# Reading an interface: a three-helix minibinder on an oyster-family COX assembly mitochondrial protein

The target is COX assembly mitochondrial protein from Ostreidae, the oyster family; the sequence shown may be one domain of it. Every structure and every binding effect below is computed, and nothing has been measured.

Target sequence: MHPDLSAHLHTDECNIIIKAYKSCQEQHLYLRFFGYCDPLFTDVQKCLRKERINRRIENRENNRMKMRAYREKLAKEAEAQEKA

Starting binder sequence: GKLSDKERLEIFLEYMSAYEEEYEEIRDEAFEDADEMDDEEFDEIQEELREYKHEEMKKFAPFWELALKLAERSPEVDPREVEELREAVKLIDQ

Backbone model:
């Protein structure tokens, strides 16, 4: 996977790790080819995975809240109709 | 000659950067199923890739050794770069 590391796409937590990875690549001009920055890249990957999982959870919760609100609206309409 | 030692090092870096792009493709394929992995699987893949990359760098040993010699004899080269190149050559010998 070729992740897009643009700052506007990610949480503040992940951007801290992304900046550390990019800084490592700049500081280790030659040793980066020997994997000196690869542990930080792995940390980036772990953080981006957490971002994707959290977005899925938030989306499911938002959809659940929308469905609950709709069902409450229908229940109130049914009660009003019955009392009329 | 016609190119300074610093310019020759820059060409070497460009050459190694092209290799790095190929390595990144291999790394991306190794992490293709990242969403299905736990932290232990990430760490195992990283170690496998590190071993792979170390073996690949041995194939470039003469180029790394030449790069060090160029850097050591050039007053234009930052001492930090020279020290990194010394460490790189040591790693190739391991």
């Amino acid at each position: 996977m070729h992740p897009d590391l643009s700052a506007h796409l990610h949480t503040d937590e992940c951007n801290i790790i992304i900046k550390a990875y990019k800084s490592c690549q700049e500081q280790h001009l030659y040793l980066r080819f020997f994997g000196y920055c690869d542990p930080l890249f792995t940390d980036v990957q772990k953080c981006l995975r957490k971002e994707r999982i959290n977005r899925r959870i938030e989306n499911r919760e938002n959809n659940r809240m929308k469905m609950r609100a709709y069902r409450e609206k229908l229940a109130k309409e049914a009660e009003a109709q019955e009392k009329a | 000659g016609k190119l300074s030692d610093k310019e020759r090092l820059e060409i070497f870096l460009e050459y190694m950067s092209a290799y790095e792009e190929e390595y990144e493709e291999i790394r991306d394929e190794a992490f293709e199923d990242a969403d299905e992995m736990d932290d232990e699987e990430f760490d195992e893949i990283q170690e496998e890739l590190r071993e792979y990359k170390h073996e690949e760098m041995k194939k470039f040993a003469p180029f790394w050794e030449l790069a060090l010699k160029l850097a050591e004899r050039s007053p234009e080269v930052d001492p930090r770069e020279v020290e990194e190149l010394r460490e790189a050559v040591k790693l190739i010998d391991q």

The starting design is a 94-residue minibinder of three helices. Its helix 1 runs along the target's Tyr30 and Phe33 with Phe12, Leu13 and Met16, then reaches the target's basic residues, where Asp35 forms salt bridges with Arg52 and Arg56. In helix 2, Asp43 pairs with the target's Lys46, while Met57 and Trp64 cover Phe33 and Phe34. Helix 3 brings Glu81 and Glu84 to the target's 28–31 stretch and rests Ala88, Leu91 and Ile92 on Phe34.

Each candidate below changes the working design, the best-ranked design so far. Pause at each question and guess before reading on.

## 1. p.Ser17Glu

Ser17 sits in helix 1, near the target's Arg32 and Phe33. What happens if this small polar residue becomes a longer, acidic one?

Prediction: the candidate ranks about level, so the working design stays as it is. The serine only grazes Arg32 and Phe33, whereas the glutamate forms a salt bridge with Arg32 and rests against Phe33. The contacts do not explain why this brings no gain.

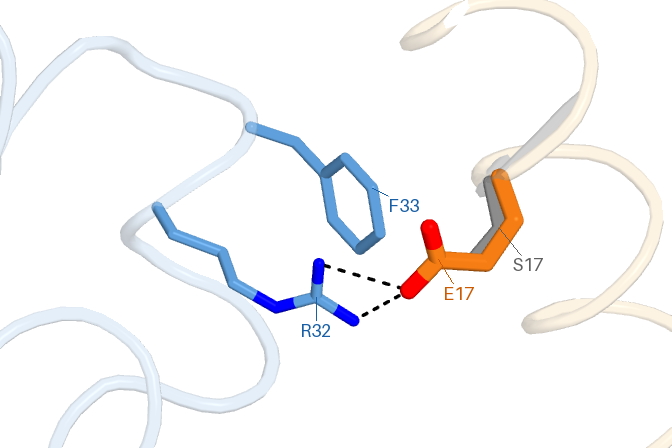
Close-up of p.Ser17Glu with the target's Arg32 and Phe33; the old side chain is gray, the new one orange and the target's residues blue. These views use one predicted model apiece and draw its polar contacts as dashes; a bond that most other predictions lack is treated as absent in the text.

## 2. p.Lys53Leu

Lys53, in helix 2, hydrogen-bonds to the backbone of the target's Arg32 and lies against Phe33. Is a greasy side chain a fair exchange for that?

Prediction: this is a better predicted binder, and leucine 53 is carried forward. The lysine's contacts give way to packing on the target's Phe34. Elsewhere, the binder's Glu20 gains a salt bridge with Arg32, while Phe12 loses its contact with Tyr30. A likely reason is that nonpolar leucine suits an aromatic neighbor better than charged lysine does.

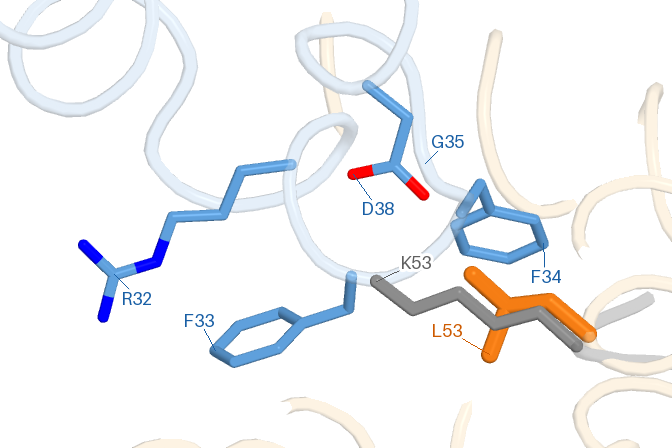
Close-up of p.Lys53Leu with the target's Arg32, Phe33, Phe34, Gly35 and Asp38.

## 3. p.Phe42Leu + p.Gln46His + p.Leu49Tyr

These three residues lie along helix 2, facing the target's Asp38 to Arg49 region. Can one aromatic ring be given up here while two others are added?

Prediction: the candidate ranks better, and all three replacements join leucine 53 in the working design. Phe42 touches Gln45, Lys46 and Arg49; Leu42 keeps only Lys46. His46 retains the contacts with Pro39 and Thr42, adding Asp38 and a hydrogen bond to Thr42. Tyr49 meets Asp38, where Leu49 has no steady contact. The new polar-capable rings may suit this mixed surface, but the three replacements come together and none can claim the credit.

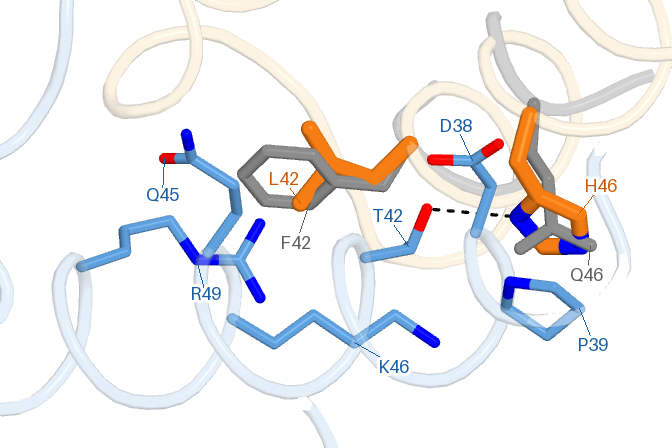
Close-up of p.Phe42Leu + p.Gln46His with the target's Asp38, Pro39, Thr42, Gln45, Lys46 and Arg49.

## 4. p.Leu13Val

Leu13, in helix 1, packs against the target's Leu29, Tyr30 and Phe33. Does trimming it matter?

Prediction: there is no real change in rank, and leucine stays. Valine keeps all three contacts, though Glu81 loses its hydrogen bond to Tyr30. Both side chains are nonpolar, which probably explains why they are interchangeable here.

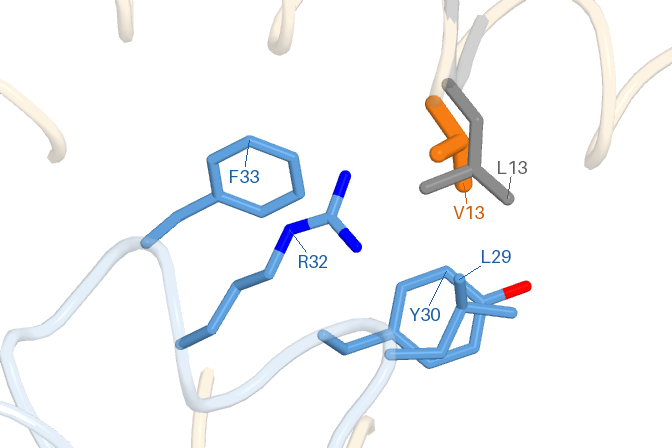
Close-up of p.Leu13Val with the target's Leu29, Tyr30, Arg32 and Phe33.

## 5. p.Ala88Val

Ala88, in helix 3, rests on the target's Phe34. Would a slightly larger nonpolar residue fill the space better?

Prediction: the candidate ranks worse, and alanine stays. Valine touches Tyr30 and Leu31 as well as Phe34, yet contacts disappear elsewhere, including the hydrogen bond from His54 to the backbone of Phe34. The added bulk may disturb a close fit.

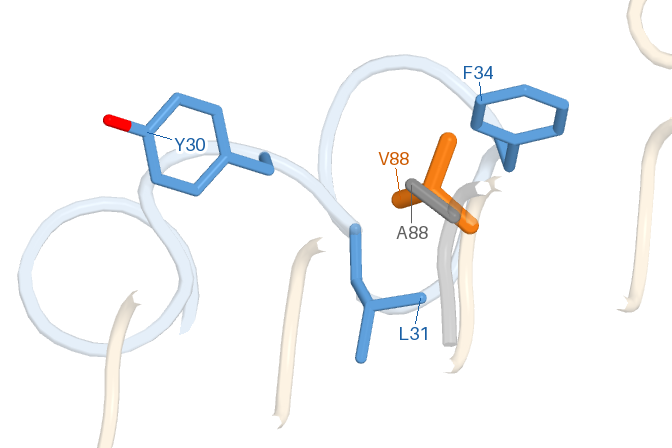
Close-up of p.Ala88Val with the target's Tyr30, Leu31 and Phe34.

## 6. p.Ser17Glu

The first replacement returns, now on a changed background in which Ser17 hydrogen-bonds to the target's Arg32. Does the new setting alter the answer?

Prediction: the two designs again rank about equal, and serine stays. Glutamate turns the hydrogen bond into a salt bridge, while Glu81 loses its hydrogen bond to Tyr30. As before, the contacts alone do not settle why the extra charge earns nothing.

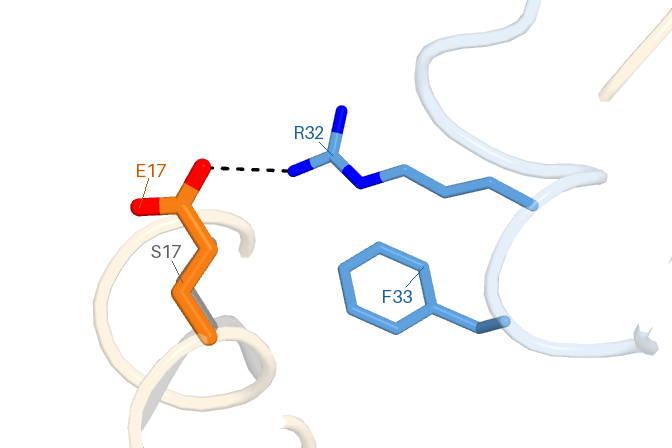
Close-up of p.Ser17Glu on the later background, with the target's Arg32 and Phe33.

## 7. p.Asp43Asn

Asp43, in helix 2, forms a salt bridge with the target's Lys46. How much does its negative charge matter?

Prediction: the effect is close to neutral, and aspartate stays. Asparagine is similar in size and hydrogen-bonds to the same lysine. Keeping a polar partner for Lys46 may be enough at this position.

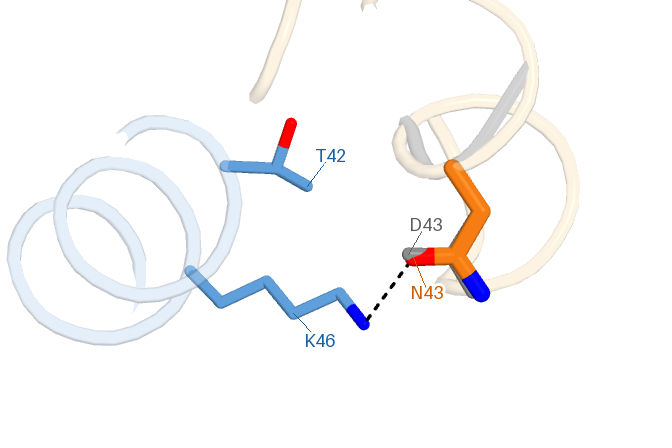
Close-up of p.Asp43Asn with the target's Thr42 and Lys46.

## 8. p.Phe31Trp + p.Arg50Gly + p.Ala88Phe

Phe31, in helix 1, touches the target's Phe41, Thr42 and Gln45. Arg50, in helix 2, packs on Tyr36 and hydrogen-bonds to the backbone of Gly35. Ala88 is the helix 3 residue on Phe34. Do two larger rings make up for a lost arginine?

Prediction: the predicted effect is strongly negative, and none of the three is kept. Trp31 holds only Gln45, and Gly50 has no steady contact. Phe88 reaches Tyr30, Leu31, Phe33 and Phe34. Bulk at position 88 is a plausible contributor, given the valine result, but the blame cannot be divided.

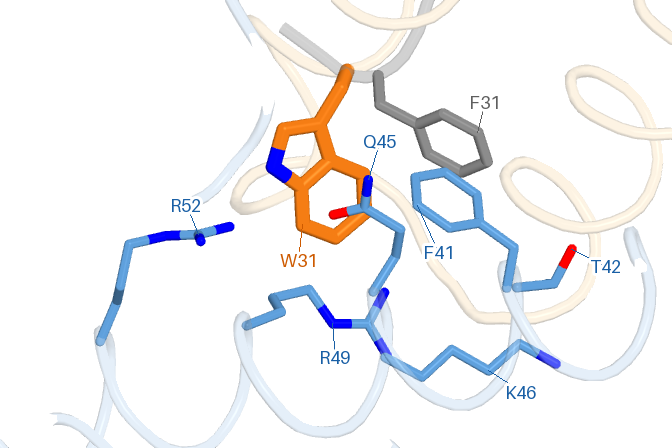
Close-up of p.Phe31Trp with the target's Phe41, Thr42, Gln45, Lys46, Arg49 and Arg52.

## 9. p.His54Arg

His54, in helix 2, packs on the target's Phe34 and hydrogen-bonds to its backbone. Is that contact worth protecting?

Prediction: the ranking barely moves, and histidine stays. Arginine makes no steady contact with the target, so the histidine's interactions seem to add little to the predicted binding.

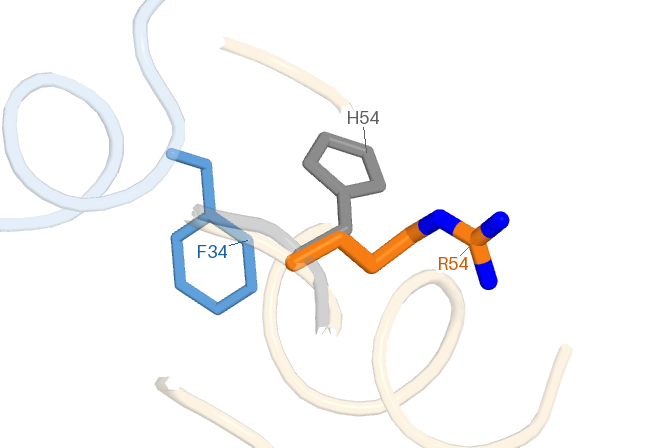
Close-up of p.His54Arg with the target's Phe34.

## 10. p.Ser17Glu + p.Glu20Leu + p.His54Arg

Glu20, in helix 1, forms a salt bridge with the target's Arg32 and packs on Phe33. Can an acid at position 17 stand in for it, with arginine at 54?

Prediction: the candidate is on a par with the working design, which is unchanged. Glu17 takes up the salt bridge with Arg32, Leu20 keeps Phe33, and Arg54 again has no steady contact. One acid near Arg32 may do the work of another.

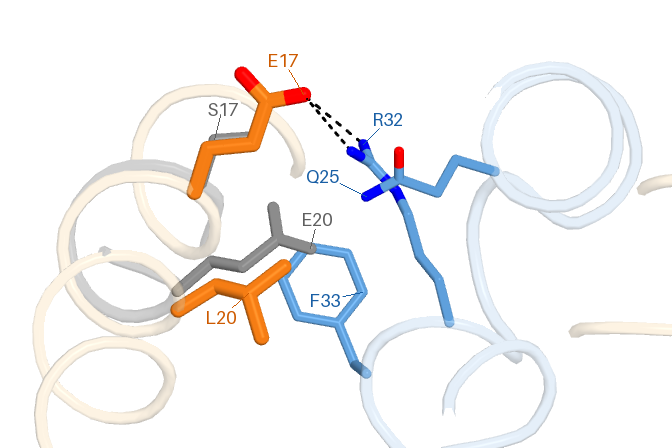
Close-up of p.Ser17Glu + p.Glu20Leu with the target's Gln25, Arg32 and Phe33.

## 11. p.Phe12Trp + p.Leu42Ser + p.Leu53Met

Phe12, in helix 1, packs on the target's Tyr30. In helix 2, Leu42 lies on Lys46 and Leu53 on Phe34. What follows from a larger ring, a small polar residue and a more flexible nonpolar one?

Prediction: this is a much poorer predicted binder, and the working design stands. Trp12 and Met53 hold their old partners, but Ser42 loses Lys46, and Asp28 loses its contacts with His2. The lost contact at 42 may contribute, though the set does not isolate it.

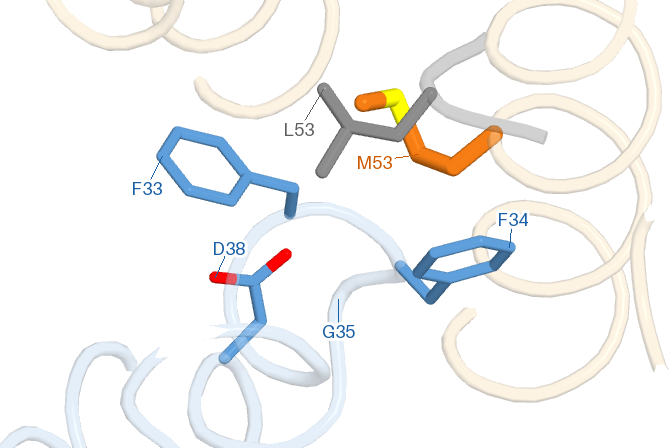
Close-up of p.Leu53Met with the target's Phe33, Phe34, Gly35 and Asp38.

## 12. p.Glu20Val + p.Asp38Pro + p.Glu84Arg

Glu20 pairs with the target's Arg32. The binder's own Asp38 lies in the loop between helices 1 and 2, just brushing the target's Arg49. Glu84, in helix 3, hydrogen-bonds to His28 and to the backbone of Leu29, Tyr30 and Leu31. What does replacing all three do?

Prediction: the candidate ranks far worse, and nothing is carried forward. Val20 keeps Phe33 but loses the salt bridge, Pro38 still only brushes Arg49, and Arg84 retains just Leu31. The reversed charge and lost hydrogen bonds at 84 are a reasonable suspect, not a proven one.

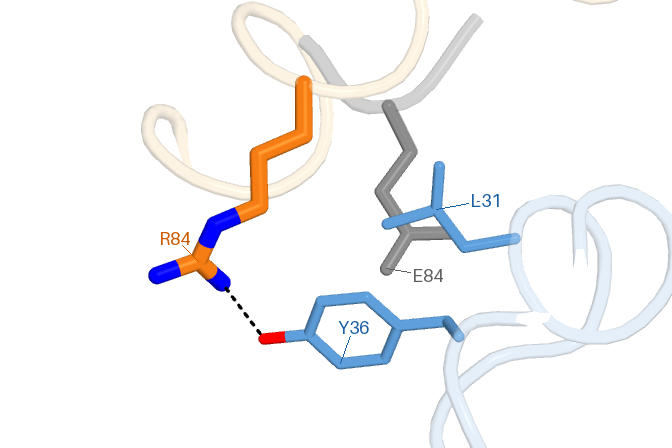
Close-up of p.Glu84Arg with the target's Leu31 and Tyr36, the old binder laid onto the new pose.

## 13. p.Glu32Ser + p.Arg50Gln + p.Ile92Leu

Glu32, in helix 1, grazes the target's Met1. Arg50 reaches Gly35 and Tyr36, and Ile92, in helix 3, packs on Phe34. Are these gentle swaps tolerated?

Prediction: the ranking is essentially unchanged, and so is the working design. Ser32 has no steady contact, Gln50 still hydrogen-bonds to the backbone of Gly35 and adds the target's Asp38, and Leu92 stays on Phe34. The key polar and nonpolar roles appear to survive.

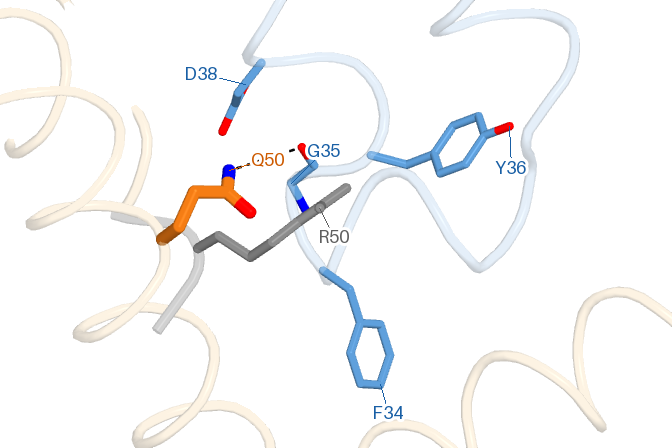
Close-up of p.Arg50Gln with the target's Phe34, Gly35, Tyr36 and Asp38.

## 14. p.Glu20Gln + p.Arg50Met + p.Ile92Phe

The same two positions, 50 and 92, change again, this time with Glu20. Can the charges at 20 and 50 both go?

Prediction: the candidate ranks about the same, and the working design is retained. Gln20 hydrogen-bonds to Arg32 in place of the salt bridge, Met50 packs on Gly35, and Phe92 keeps Phe34. Neither charge looks essential in this setting.

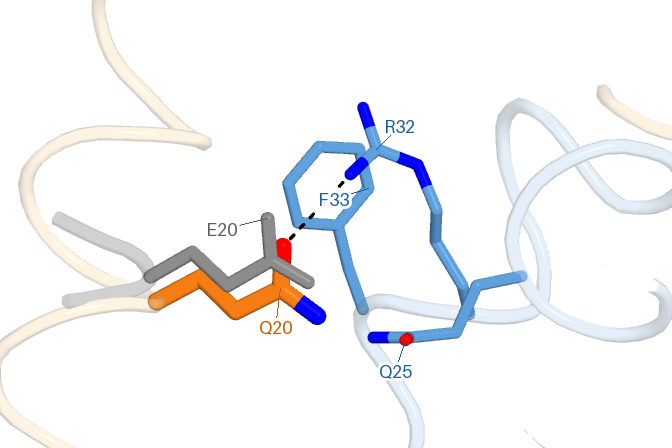
Close-up of p.Glu20Gln with the target's Gln25, Arg32 and Phe33.

## 15. p.Glu25Ser + p.Trp64Ala + p.Ala88Trp

Glu25, in helix 1, touches the target's His2. Trp64, in helix 2, covers Tyr30, Phe33 and Phe34. Can a tryptophan at 88 replace the one at 64?

Prediction: the candidate ranks far worse, and all three replacements are dropped. Ser25 and Ala64 make no steady contact, while Trp88 touches Phe33 and Phe34 but not Tyr30. Losing a large aromatic surface at 64 may hurt, as may adding bulk at 88; the set cannot separate them.

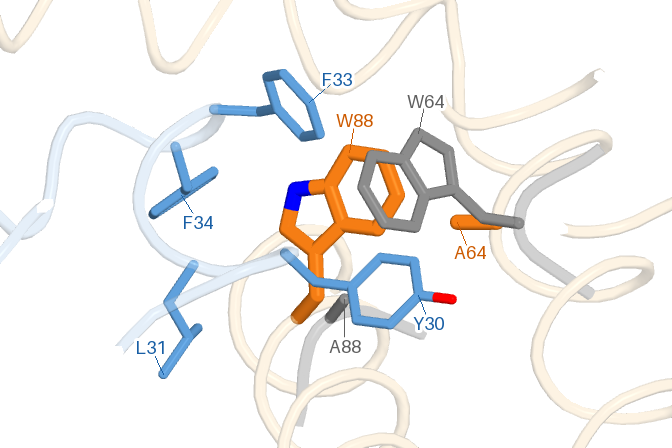
Close-up of p.Ala88Trp + p.Trp64Ala with the target's Tyr30, Leu31, Phe33 and Phe34.

## 16. p.Asp35Glu + p.His46Thr + p.Glu84Asp

Asp35, in helix 1, forms salt bridges with the target's Arg52 and Arg56. His46 meets Asp38, Pro39 and Thr42, and Glu84 holds the 28–31 stretch. Do close relatives serve as well?

Prediction: there is no clear difference, and the working design stays. Glu35 keeps the Arg56 salt bridge but not the Arg52 one, Thr46 keeps its hydrogen bond to Thr42, and Asp84 preserves every contact of Glu84. Similar charge and polarity probably explain the tolerance.

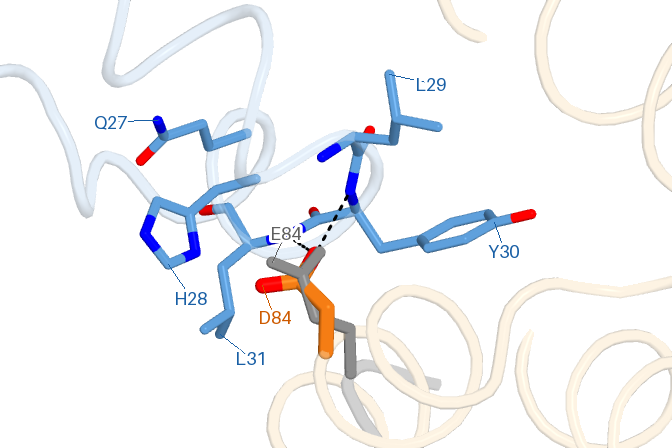
Close-up of p.Glu84Asp with the target's Gln27, His28, Leu29, Tyr30 and Leu31.

## The design that ranks best

The overall best is the design from candidate 3, carrying p.Phe42Leu + p.Gln46His + p.Leu49Tyr + p.Lys53Leu. It ranks far better than the starting design, and its modelled interface is a confident one.

Final binder sequence: GKLSDKERLEIFLEYMSAYEEEYEEIRDEAFEDADEMDDEELDEIHEEYREYLHEEMKKFAPFWELALKLAERSPEVDPREVEELREAVKLIDQ

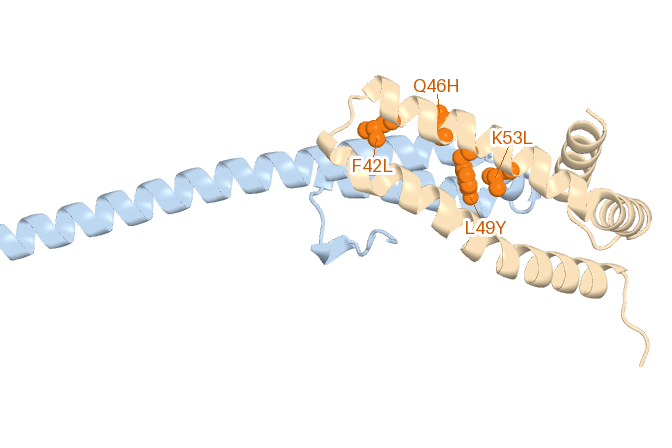
The whole final complex, with the target pale blue, the binder pale orange and the side chains that differ from the start shown as orange spheres.

## What this target wants from a binder

The predictions favor a nonpolar surface over the target's Tyr30, Phe33 and Phe34. Leucine at binder position 53 has the clearest support, since it was tested alone against lysine. Position 13 accepts leucine or valine, and 92 accepts isoleucine, leucine or phenylalanine in mixed sets. Trp64 is best kept, although its loss was only seen alongside other changes. Position 88 calls for small alanine: valine alone ranks worse, and both sets with a larger ring there rank far worse.

Around this core, polar partners suit the target's basic residues. Acids work at 35 and 43, with asparagine also tolerated at 43. Near Arg32, serine or glutamate serves at 17, and 20 is forgiving. At 84, glutamate or aspartate fits the 28–31 stretch; arginine is best avoided, with the caution that it was tested only in a set. Leucine 42, histidine 46 and tyrosine 49 are favored as a group, with threonine also tolerated at 46.

Finally, more contacts do not guarantee a better prediction. Valine 88 gains neighbors and ranks worse, while arginine 54 loses them and ranks about the same.